# Sequence edits to an antibody Fv against the sor2 carrier domain

The target is the carrier domain of the non-reducing polyketide synthase sor2 from Hypocrea jecorina.

Target sequence: EELWLRLRPVLADISGLEPEEIQPTDALADIGIDSLMGMEMAREVETTFNCTVEQSELLSIVDVPGILKFLQSTL

Starting Fv, numbered sequentially along each chain: VH: QVQLQESGPGLVKPSETLSLTCTVSGFSVSDYLLHWVRQAPGKGLEWLGVILRRGNTFYNTPFTSRLTISVDTSKNQFSLKLSSVTAADTAVYYCARQERGYLDHWGQGTLVTVSS VL: EIVLTQSPDFQSVTPKEKVTITCRASQSVRKLLHWYQQKPDQSPKLLIKHISTLESGIPSRFSGSGSGTDFTLTINSLEAEDAATYYCQQNAHPILTFGQGTKLEIK

Here is the predicted structure of the unmutated complex.
């Protein structure tokens, strides 16, 4: 929940959507984030949450729940 | 109205550098992922590379040592440089804009011939 | 790298016929599969995005279907103006790839 409040602006910035257009259950492809934009997103997540996203983790994350689960397990 | 237009020399000598500019209107080069795609005569589409909104670039594997894509936000342009060209680089070159993973707008293309 | 293989490479067609073009991916591209039309001496034009969503201004005789690795573009009643080369494209991998193309000509 607190992670979501911090993550949502990052997703909005990457996708070009308003924060209200993004739900915590969305698939990244459904909000227009493809693999290249996913690499931009990973870098923003690293900066925002002071963490490291390994390539194997990036390739397996395809939706917002996956990002939140990653953050919960890493922070 | 969204428009992209390629410009540059149509003839380049072997071993020299091919240099093209894409001038865009109706949007800012800083807001979209921007691509170069080429098509050799009678052949299919070949993706060359992309520049991301923050300036990072990704190039198709055969071109990693020869290709440079750059952006000039003050002119609302982005560019391609391909070094050490050969006859195999003769193609129509397109610039294109990415929207949500697909290339929604393309330039009209410019033919570049590599010949002595 | 993800290879997209289209079938057929070429087809000679009669107006009003139904035309089906396939695209097979070497691995799953989920729904990140798009179709382009390229008429002679023109740049490619986006036709269908995300498997089945028609781009604005595209006639309803065009449709797309499929999932994962197998995709189909259908033209339900071919018009003479549909003579073109059609390409599928994926962006599930950072290196974008296109299918080799399917050329349609009018008999």
């Amino acid at each position: 929940e607190e992670l979501w409040l911090r993550l949502r602006p990052v997703l909005a910035d990457i996708s070009g959507l308003e924060p209200e257009e993004i739900q915590p259950t969305d698939a990244l492809a459904d909000i227009g984030i493809d693999s290249l934009m996913g690499m931009e997103m990973a870098r923003e997540v690293e900066t925002t949450f002071n963490c490291t996203v390994e390539q194997s983790e990036l390739l397996s994350i395809v939706d917002v729940p996956g990002i939140l689960k990653f953050l919960q397990s890493t922070l | 109205q969204v428009q992209l237009q390629e410009s540059g020399p149509g003839l380049v000598k072997p071993s020299e550098t091919l240099s093209l500019t894409c001038t865009v209107s109706g949007f800012s080069v800083s807001d979209y992922l921007l691509h170069w795609v080429r098509q050799a005569p009678g052949k299919g589409l070949e993706w060359l590379g992309v520049i991301l909104r923050r300036g990072n670039t990704f190039y198709n594997t055969p071109f990693t040592s020869r290709l440079t894509i750059s952006v000039d936000t003050s002119k609302n342009q982005f560019s391609l440089k391909l070094s050490s060209v050969t006859a195999a680089d003769t193609a129509v070159y397109y610039c294109a804009r990415q929207e949500r993973g697909y290339l929604d707008h393309w330039g009209q293309g410019t033919l570049v011939t590599v010949s002595s | 790298e993800i290879v997209l293989t289209q079938s057929p490479d070429f087809q000679s067609v009669t107006p009003k016929e139904k035309v089906t073009i396939t695209c097979r991916a070497s691995q799953s591209v989920r729904k990140l599969l798009h179709w382009y039309q390229q008429k002679p001496d023109q740049s490619p034009k986006l036709l269908i995005k995300h498997i089945s969503t028609l781009e604005s201004g595209i006639p309803s005789r065009f449709s797309g279907s499929g999932s994962g690795t197998d995709f189909t573009l259908t033209i339900n009643s071919l018009e003479a103006e549909d003579a073109a080369t059609y390409y599928c494209q994926q962006n599930a991998h950072p290196i974008l790839t296109f299918g080799q193309g399917t050329k349609l000509e009018i008999k």

All structures are modeled, and the effects on binding are estimates that no experiment has tested.

## 1. VH L52F, R53K and F58L

With VH L52F, R53K and F58L in CDR-H2, the Fv is predicted to bind worse than the starting design. VH K53 keeps arginine's packing and backbone hydrogen bond with target E40, but loses the salt bridge to it and the hydrogen bond to the target I14 backbone. VH F52 gains contact with target L36 and M39, while VH L58 gives up target L36. The lost polar bonds are a plausible cause, although the edits cannot be separated.

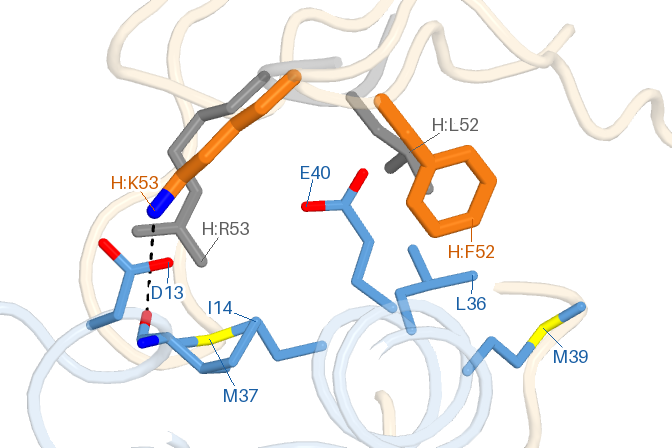
VH R53K and L52F near target I14, L36, M39 and E40, with old side chains in gray, new ones in orange and target residues in blue. Throughout, dashed lines are the polar contacts of just the one model drawn; a bond that most other predictions lack is treated as absent in the text.

## 2. VL I95V

VL I95V leaves predicted binding essentially unchanged and is not kept. Neither side chain at this CDR-L3 position makes lasting contact with the target, which probably explains the tolerance.

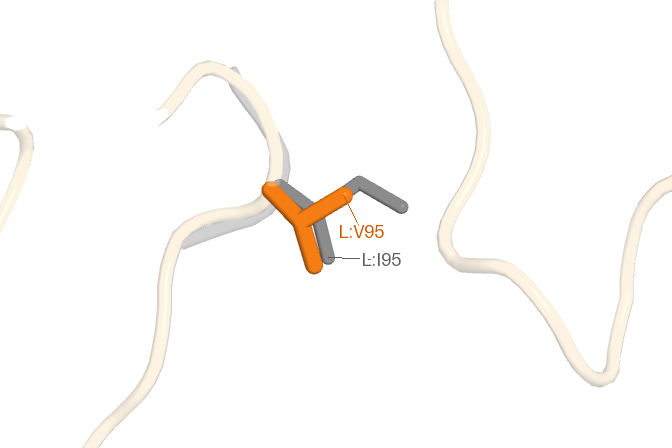
VL I95V, with no target residue close enough to be drawn.

## 3. VL P94K

VL P94K is predicted to impair binding severely. The CDR-L3 proline rests against S35 and M39 in a target helix, whereas the lysine design cannot be placed reliably. A flexible, charged residue may sacrifice both this packing and the loop shape that proline enforces.

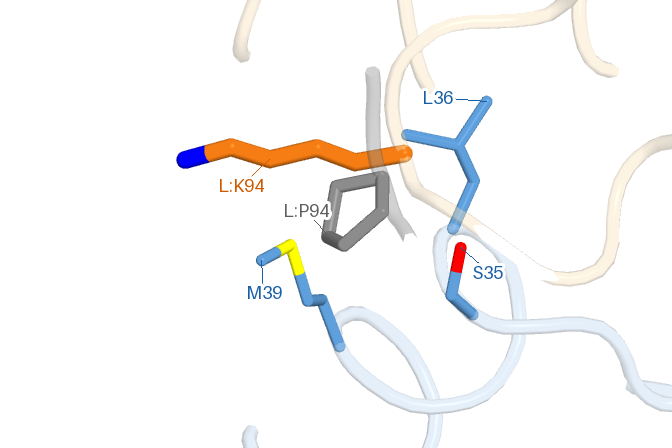
VL P94K beside target S35, L36 and M39.

## 4. VL K31V

The predicted effect of VL K31V is negative. The CDR-L1 lysine lies against target A29 and forms a salt bridge with target D30. Valine cannot pair with that carboxylate, a likely cost, although its own contacts are too uncertain to describe.

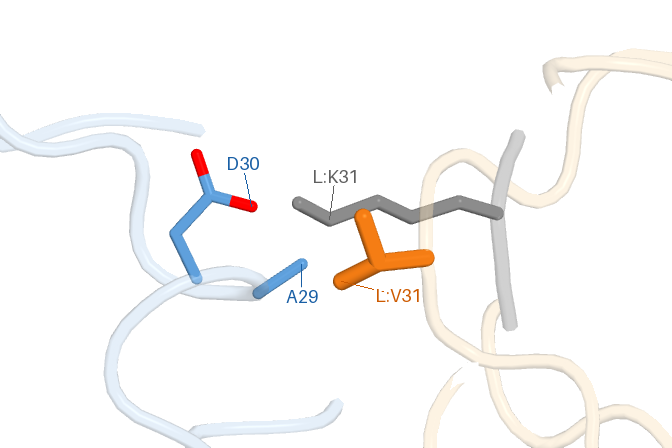
VL K31V with target A29 and D30.

## 5. VH V50L, R53K and G101F

Combining VH V50L, R53K and G101F is predicted to diminish binding sharply. In the starting design, VH V50 packs against target L36, VH R53 bonds with target I14 and E40, and VH G101 grazes target D34. The edited Fv has no dependable binding geometry. Larger side chains at VH 50 and 101 may crowd the interface, but no single edit can be blamed.

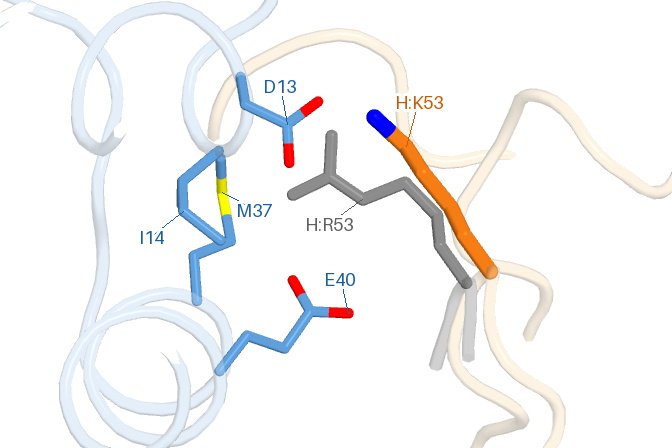
VH R53K overlaid on the earlier design's pose, near target D13, I14, M37 and E40.

## 6. VH L33F

The VH L33F design underperforms the starting design in silico. This CDR-H1 phenylalanine keeps leucine's contacts with target L36 and M37 and adds target E40. Elsewhere, however, VH R53 loses its hydrogen bond to target I14, and VH R100 no longer rests on target G32. The ring appears to gain contact at the expense of neighboring loops.

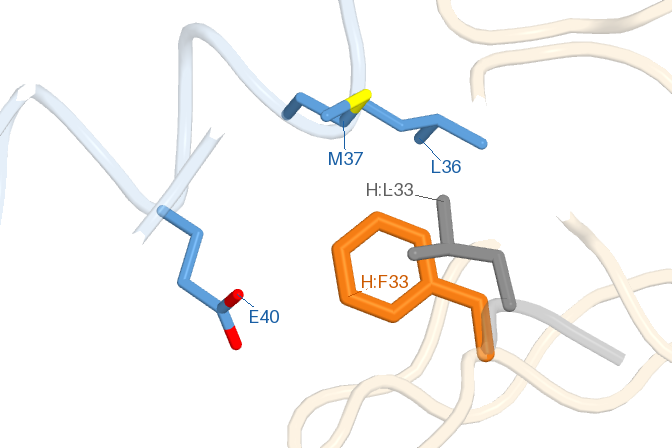
VH L33F next to target L36, M37 and E40.

## 7. VH R100E

VH R100E has a roughly neutral predicted effect and is not retained. The CDR-H3 arginine packs against target L17 and G32, while glutamate keeps only the latter contact. This tolerance of charge reversal suggests that the positive charge contributes little here.

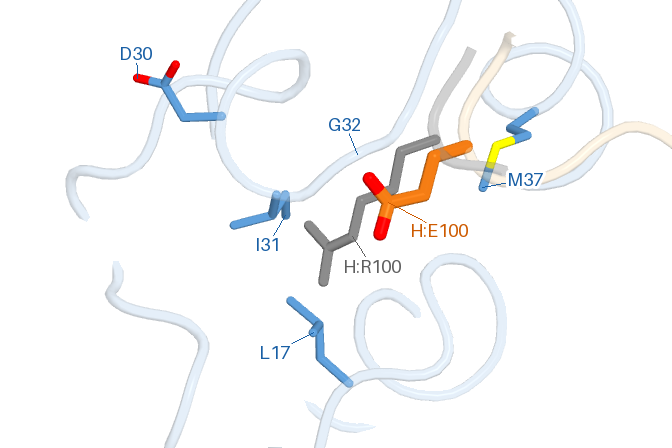
VH R100E with target residues including L17 and G32.

## 8. VL N91Y

With VL N91Y, the Fv is predicted to bind far worse. The CDR-L3 asparagine packs against and hydrogen-bonds to target D34, and its backbone bonds to target S35. The tyrosine design yields no reliable pose, possibly because the ring is too large for this close approach.

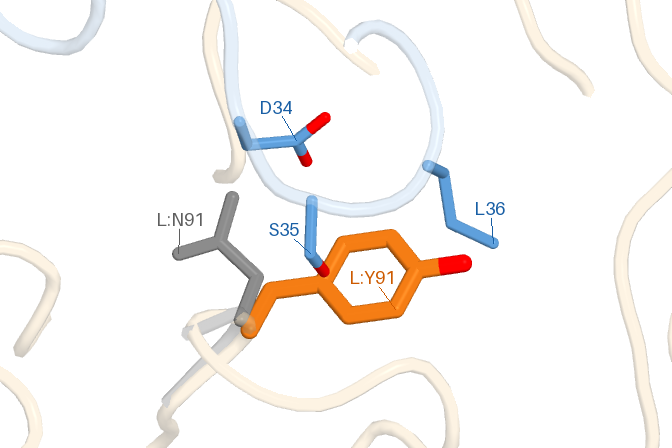
VL N91Y overlaid on the earlier design's pose, beside target D34, S35 and L36.

## 9. VL N91G

VL N91G is predicted to improve binding and gives the best design so far. Glycine loses the contacts with target D34 but makes a backbone-to-backbone hydrogen bond with target S35. The backbone bond from VL H93 to target S35 also disappears, so the contacts alone do not explain the gain. Removing the side chain may relieve crowding or loop strain.

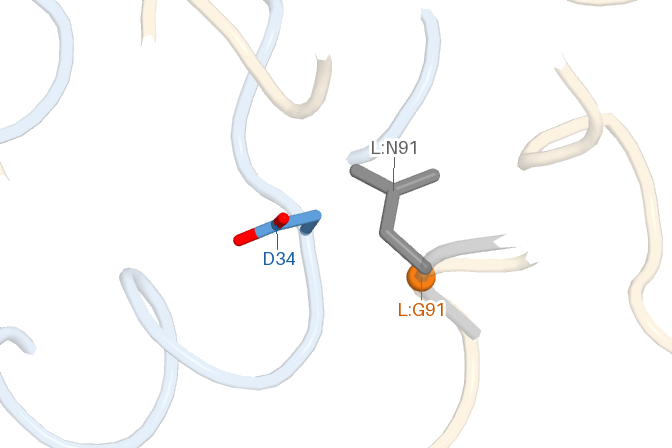
VL N91G beside target D34.

## 10. VH F58Y

Adding VH F58Y is predicted to boost binding, and the edit is carried forward. The CDR-H2 phenylalanine contacts target L36 and M39, while tyrosine retains only the methionine. No new contact accounts for the result, though the hydroxyl may suit a partly exposed site while preserving aromatic packing.

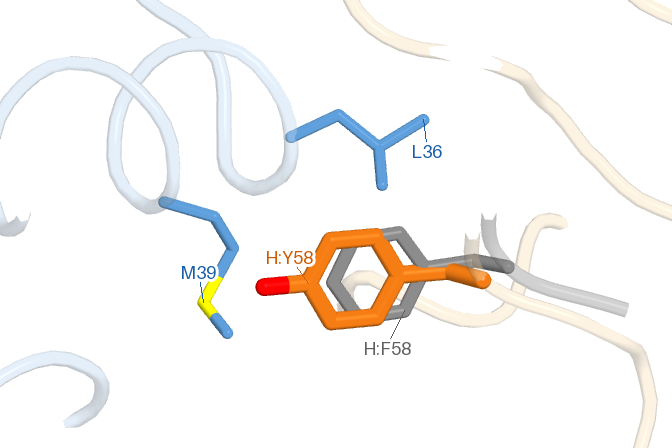
VH F58Y with target L36 and M39.

## 11. VH N56D

Predicted binding is about the same with VH N56D, so the best design so far stands. Like asparagine, this CDR-H2 aspartate only brushes target R43, perhaps too loosely for the opposite charges to help. VH Y58 gains contact with target L36 without evident benefit.

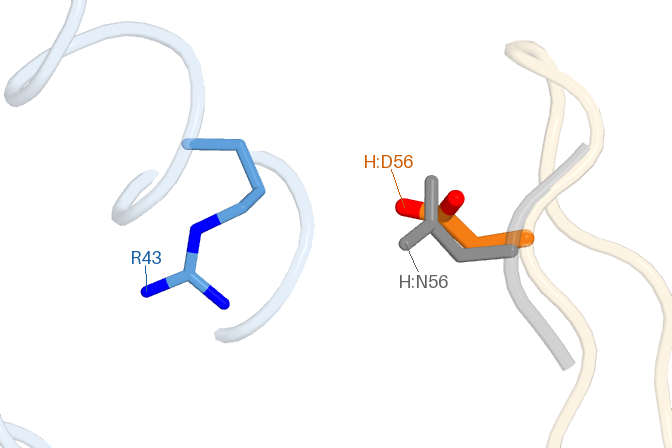
VH N56D near target R43.

## 12. VH R53E and R54N with VL H93Y

Together, VH R53E, VH R54N and VL H93Y have a strongly negative predicted effect. Beforehand, VH R53 forms a salt bridge with target E40, VH R54 pairs with target D13 and E44, and VL H93 scarcely reaches target S35. The new complex cannot be modeled with confidence. Repulsion between VH E53 and this acidic patch is plausible, though the other edits may contribute.

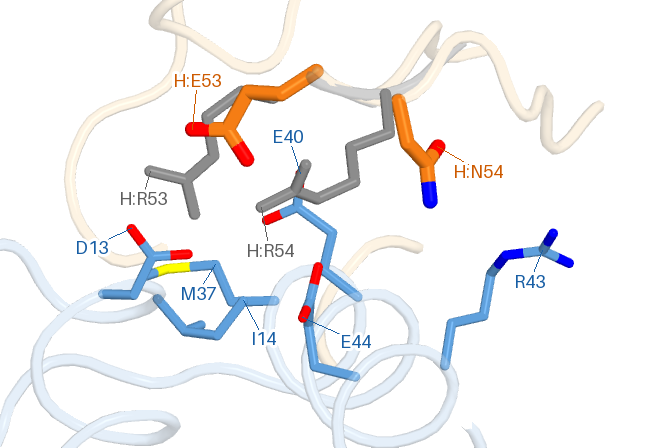
VH R53E and R54N overlaid on the earlier design's pose, near target D13, I14, E40 and E44.

## 13. VH R54G, N56D and R100S

The design with VH R54G, N56D and R100S outperforms the best design so far in silico and replaces it. VH G54 gives up the salt bridges to target D13 and E44 and only skims target E40. VH D56 stays in marginal contact with target R43, and VH S100 keeps target G32 but loses target L17.

Meanwhile, VH L52 and Y58 gain packing against target L36. Removing the long arginines may let CDR-H2 settle around this hydrophobic residue, but the gain belongs to the combination.

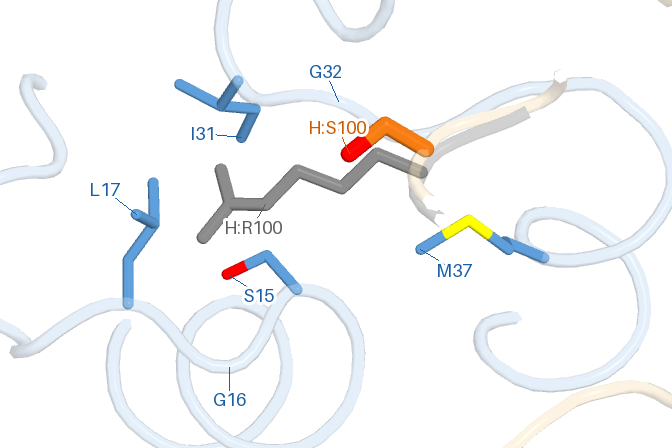
VH R100S with target residues including L17, G32 and M37.

## 14. VH L52K and G54H with VL R30W

VH L52K, VH G54H and VL R30W are together predicted to impair binding greatly. Before the edits, VH L52 lies against target L36 and E40, VH G54 is at the fringe of target E40, and VL R30 contacts target V62. No trustworthy pose emerges afterward. Placing a charge against target L36 may be costly, as may the added rings at the other sites.

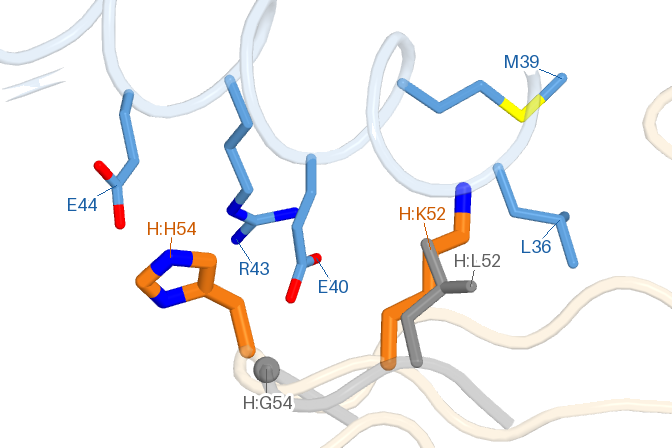
VH L52K and G54H near target L36, M39, E40, R43 and E44.

## 15. VL G91E

The VL G91E design is predicted to bind much worse. A backbone hydrogen bond to target S35 remains, but glutamate presses its negative charge close to target D34. Packing is also lost between VH L33 and target E40, VH S100 and target G32, and VL L32 and target A29. Repulsion and added bulk probably disturb the fit of both chains.

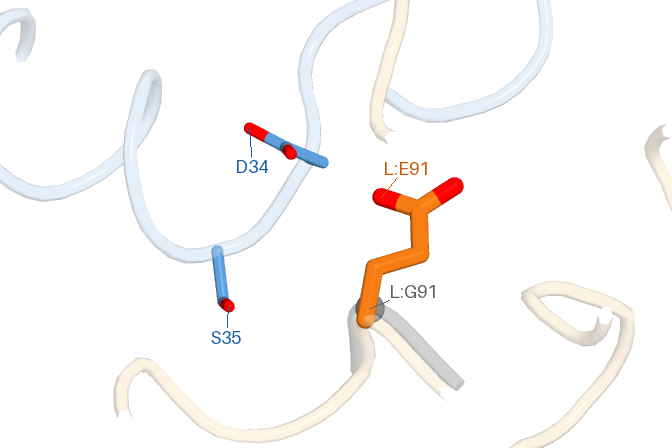
VL G91E beside target D34 and S35.

## 16. VH E99G, G101A and L103I

The predicted effect of VH E99G, G101A and L103I in CDR-H3 is positive, and all are kept. Where VH G101 only grazes target D34 and M37, alanine packs against target G32 and D34 and makes a backbone-to-backbone hydrogen bond with that G32. VH S100 loses its own contact with target G32.

VH G99 lightly touches target M37, whereas the glutamate has no persistent contact, and VH 103 has none before or after. A closer fit to the target loop may underlie the gain, although alanine is not tested alone.

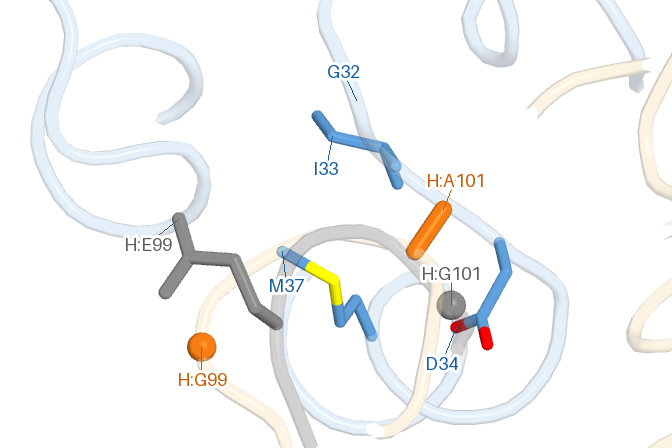
VH G101A and E99G with target G32, I33, D34 and M37.

## 17. VL L32Y

VL L32Y is predicted to diminish binding drastically. The CDR-L1 leucine fits against target A29 and D34, while the tyrosine design has no well-defined placement. The longer, rigid ring may not fit in the same space.

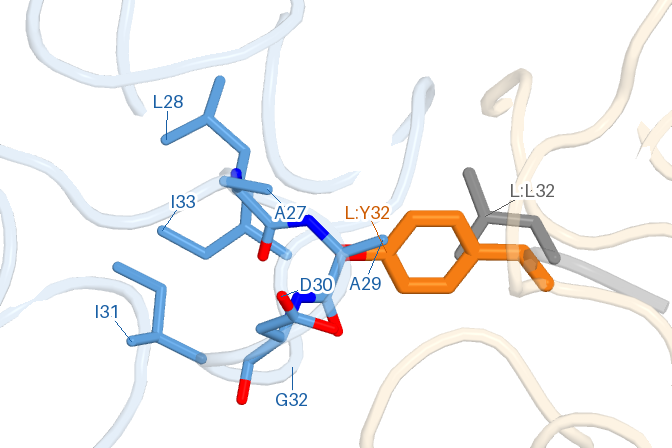
VL L32Y overlaid on the earlier design's pose, near target A27 through I33.

## 18. VH L33F

Applied to the best design so far, VH L33F is predicted to impair binding, as in design 6. Both leucine and phenylalanine now contact target L36, M37 and E40, so the ring adds no partner. VH L52 loses its packing against target E40, and hydrogen bonds disappear from VH R53 to target I14 and from VH A101 to target G32. Extra bulk again appears to displace neighboring loops.

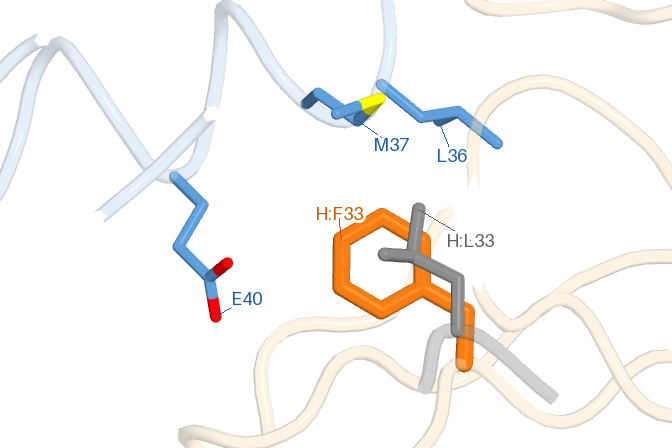
VH L33F with target L36, M37 and E40.

## The final design and the target's preferences

Design 16 is the best overall and is predicted to bind far better than the starting design. It carries VH R54G, N56D, F58Y, E99G, R100S, G101A and L103I, together with VL N91G.

Final sequence: VH: QVQLQESGPGLVKPSETLSLTCTVSGFSVSDYLLHWVRQAPGKGLEWLGVILRGGDTYYNTPFTSRLTISVDTSKNQFSLKLSSVTAADTAVYYCARQGSAYIDHWGQGTLVTVSS VL: EIVLTQSPDFQSVTPKEKVTITCRASQSVRKLLHWYQQKPDQSPKLLIKHISTLESGIPSRFSGSGSGTDFTLTINSLEAEDAATYYCQQGAHPILTFGQGTKLEIK

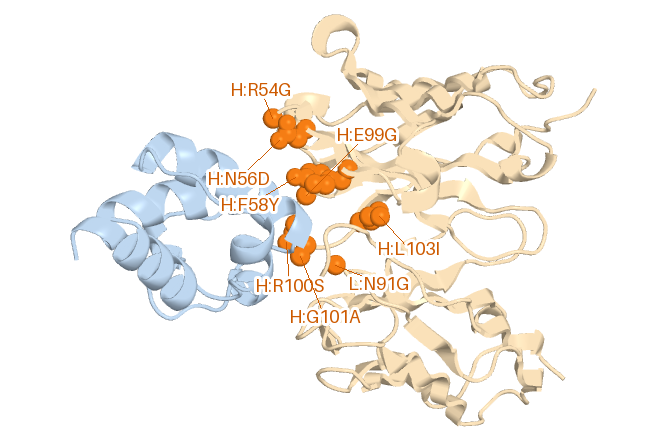
The final complex, with the target in pale blue, the Fv in pale orange and side chains that differ from the start as orange spheres.

The predictions favor a hydrophobic surface around target L36, M37 and M39, built from the aliphatic VH L33, V50 and L52, the aromatic VH Y58, and VL P94 and L96. Complementary charges border it in the final model: VH R53 pairs with target E40 while also bonding to the target I14 backbone, and VL K31 pairs with target D30. VH D56 forms a salt bridge with target R43, although that edit is neutral when tried alone.

Near target G32 through S35, the models favor small residues that make backbone hydrogen bonds, namely VL G91 and VH A101. Alongside them, VL L32 packs against target D34 and VH Q98 hydrogen-bonds to it. Arginines at VH 54 and 100 appear dispensable.

The predictions disfavor aromatic bulk at VH 33, VL 32 and VL 91, a negative charge at VL 91 beside target D34, lysine in place of VL P94, and valine in place of VL K31. Replacing VH R53 or L52 also looks unfavorable, though that evidence comes only from combined edits.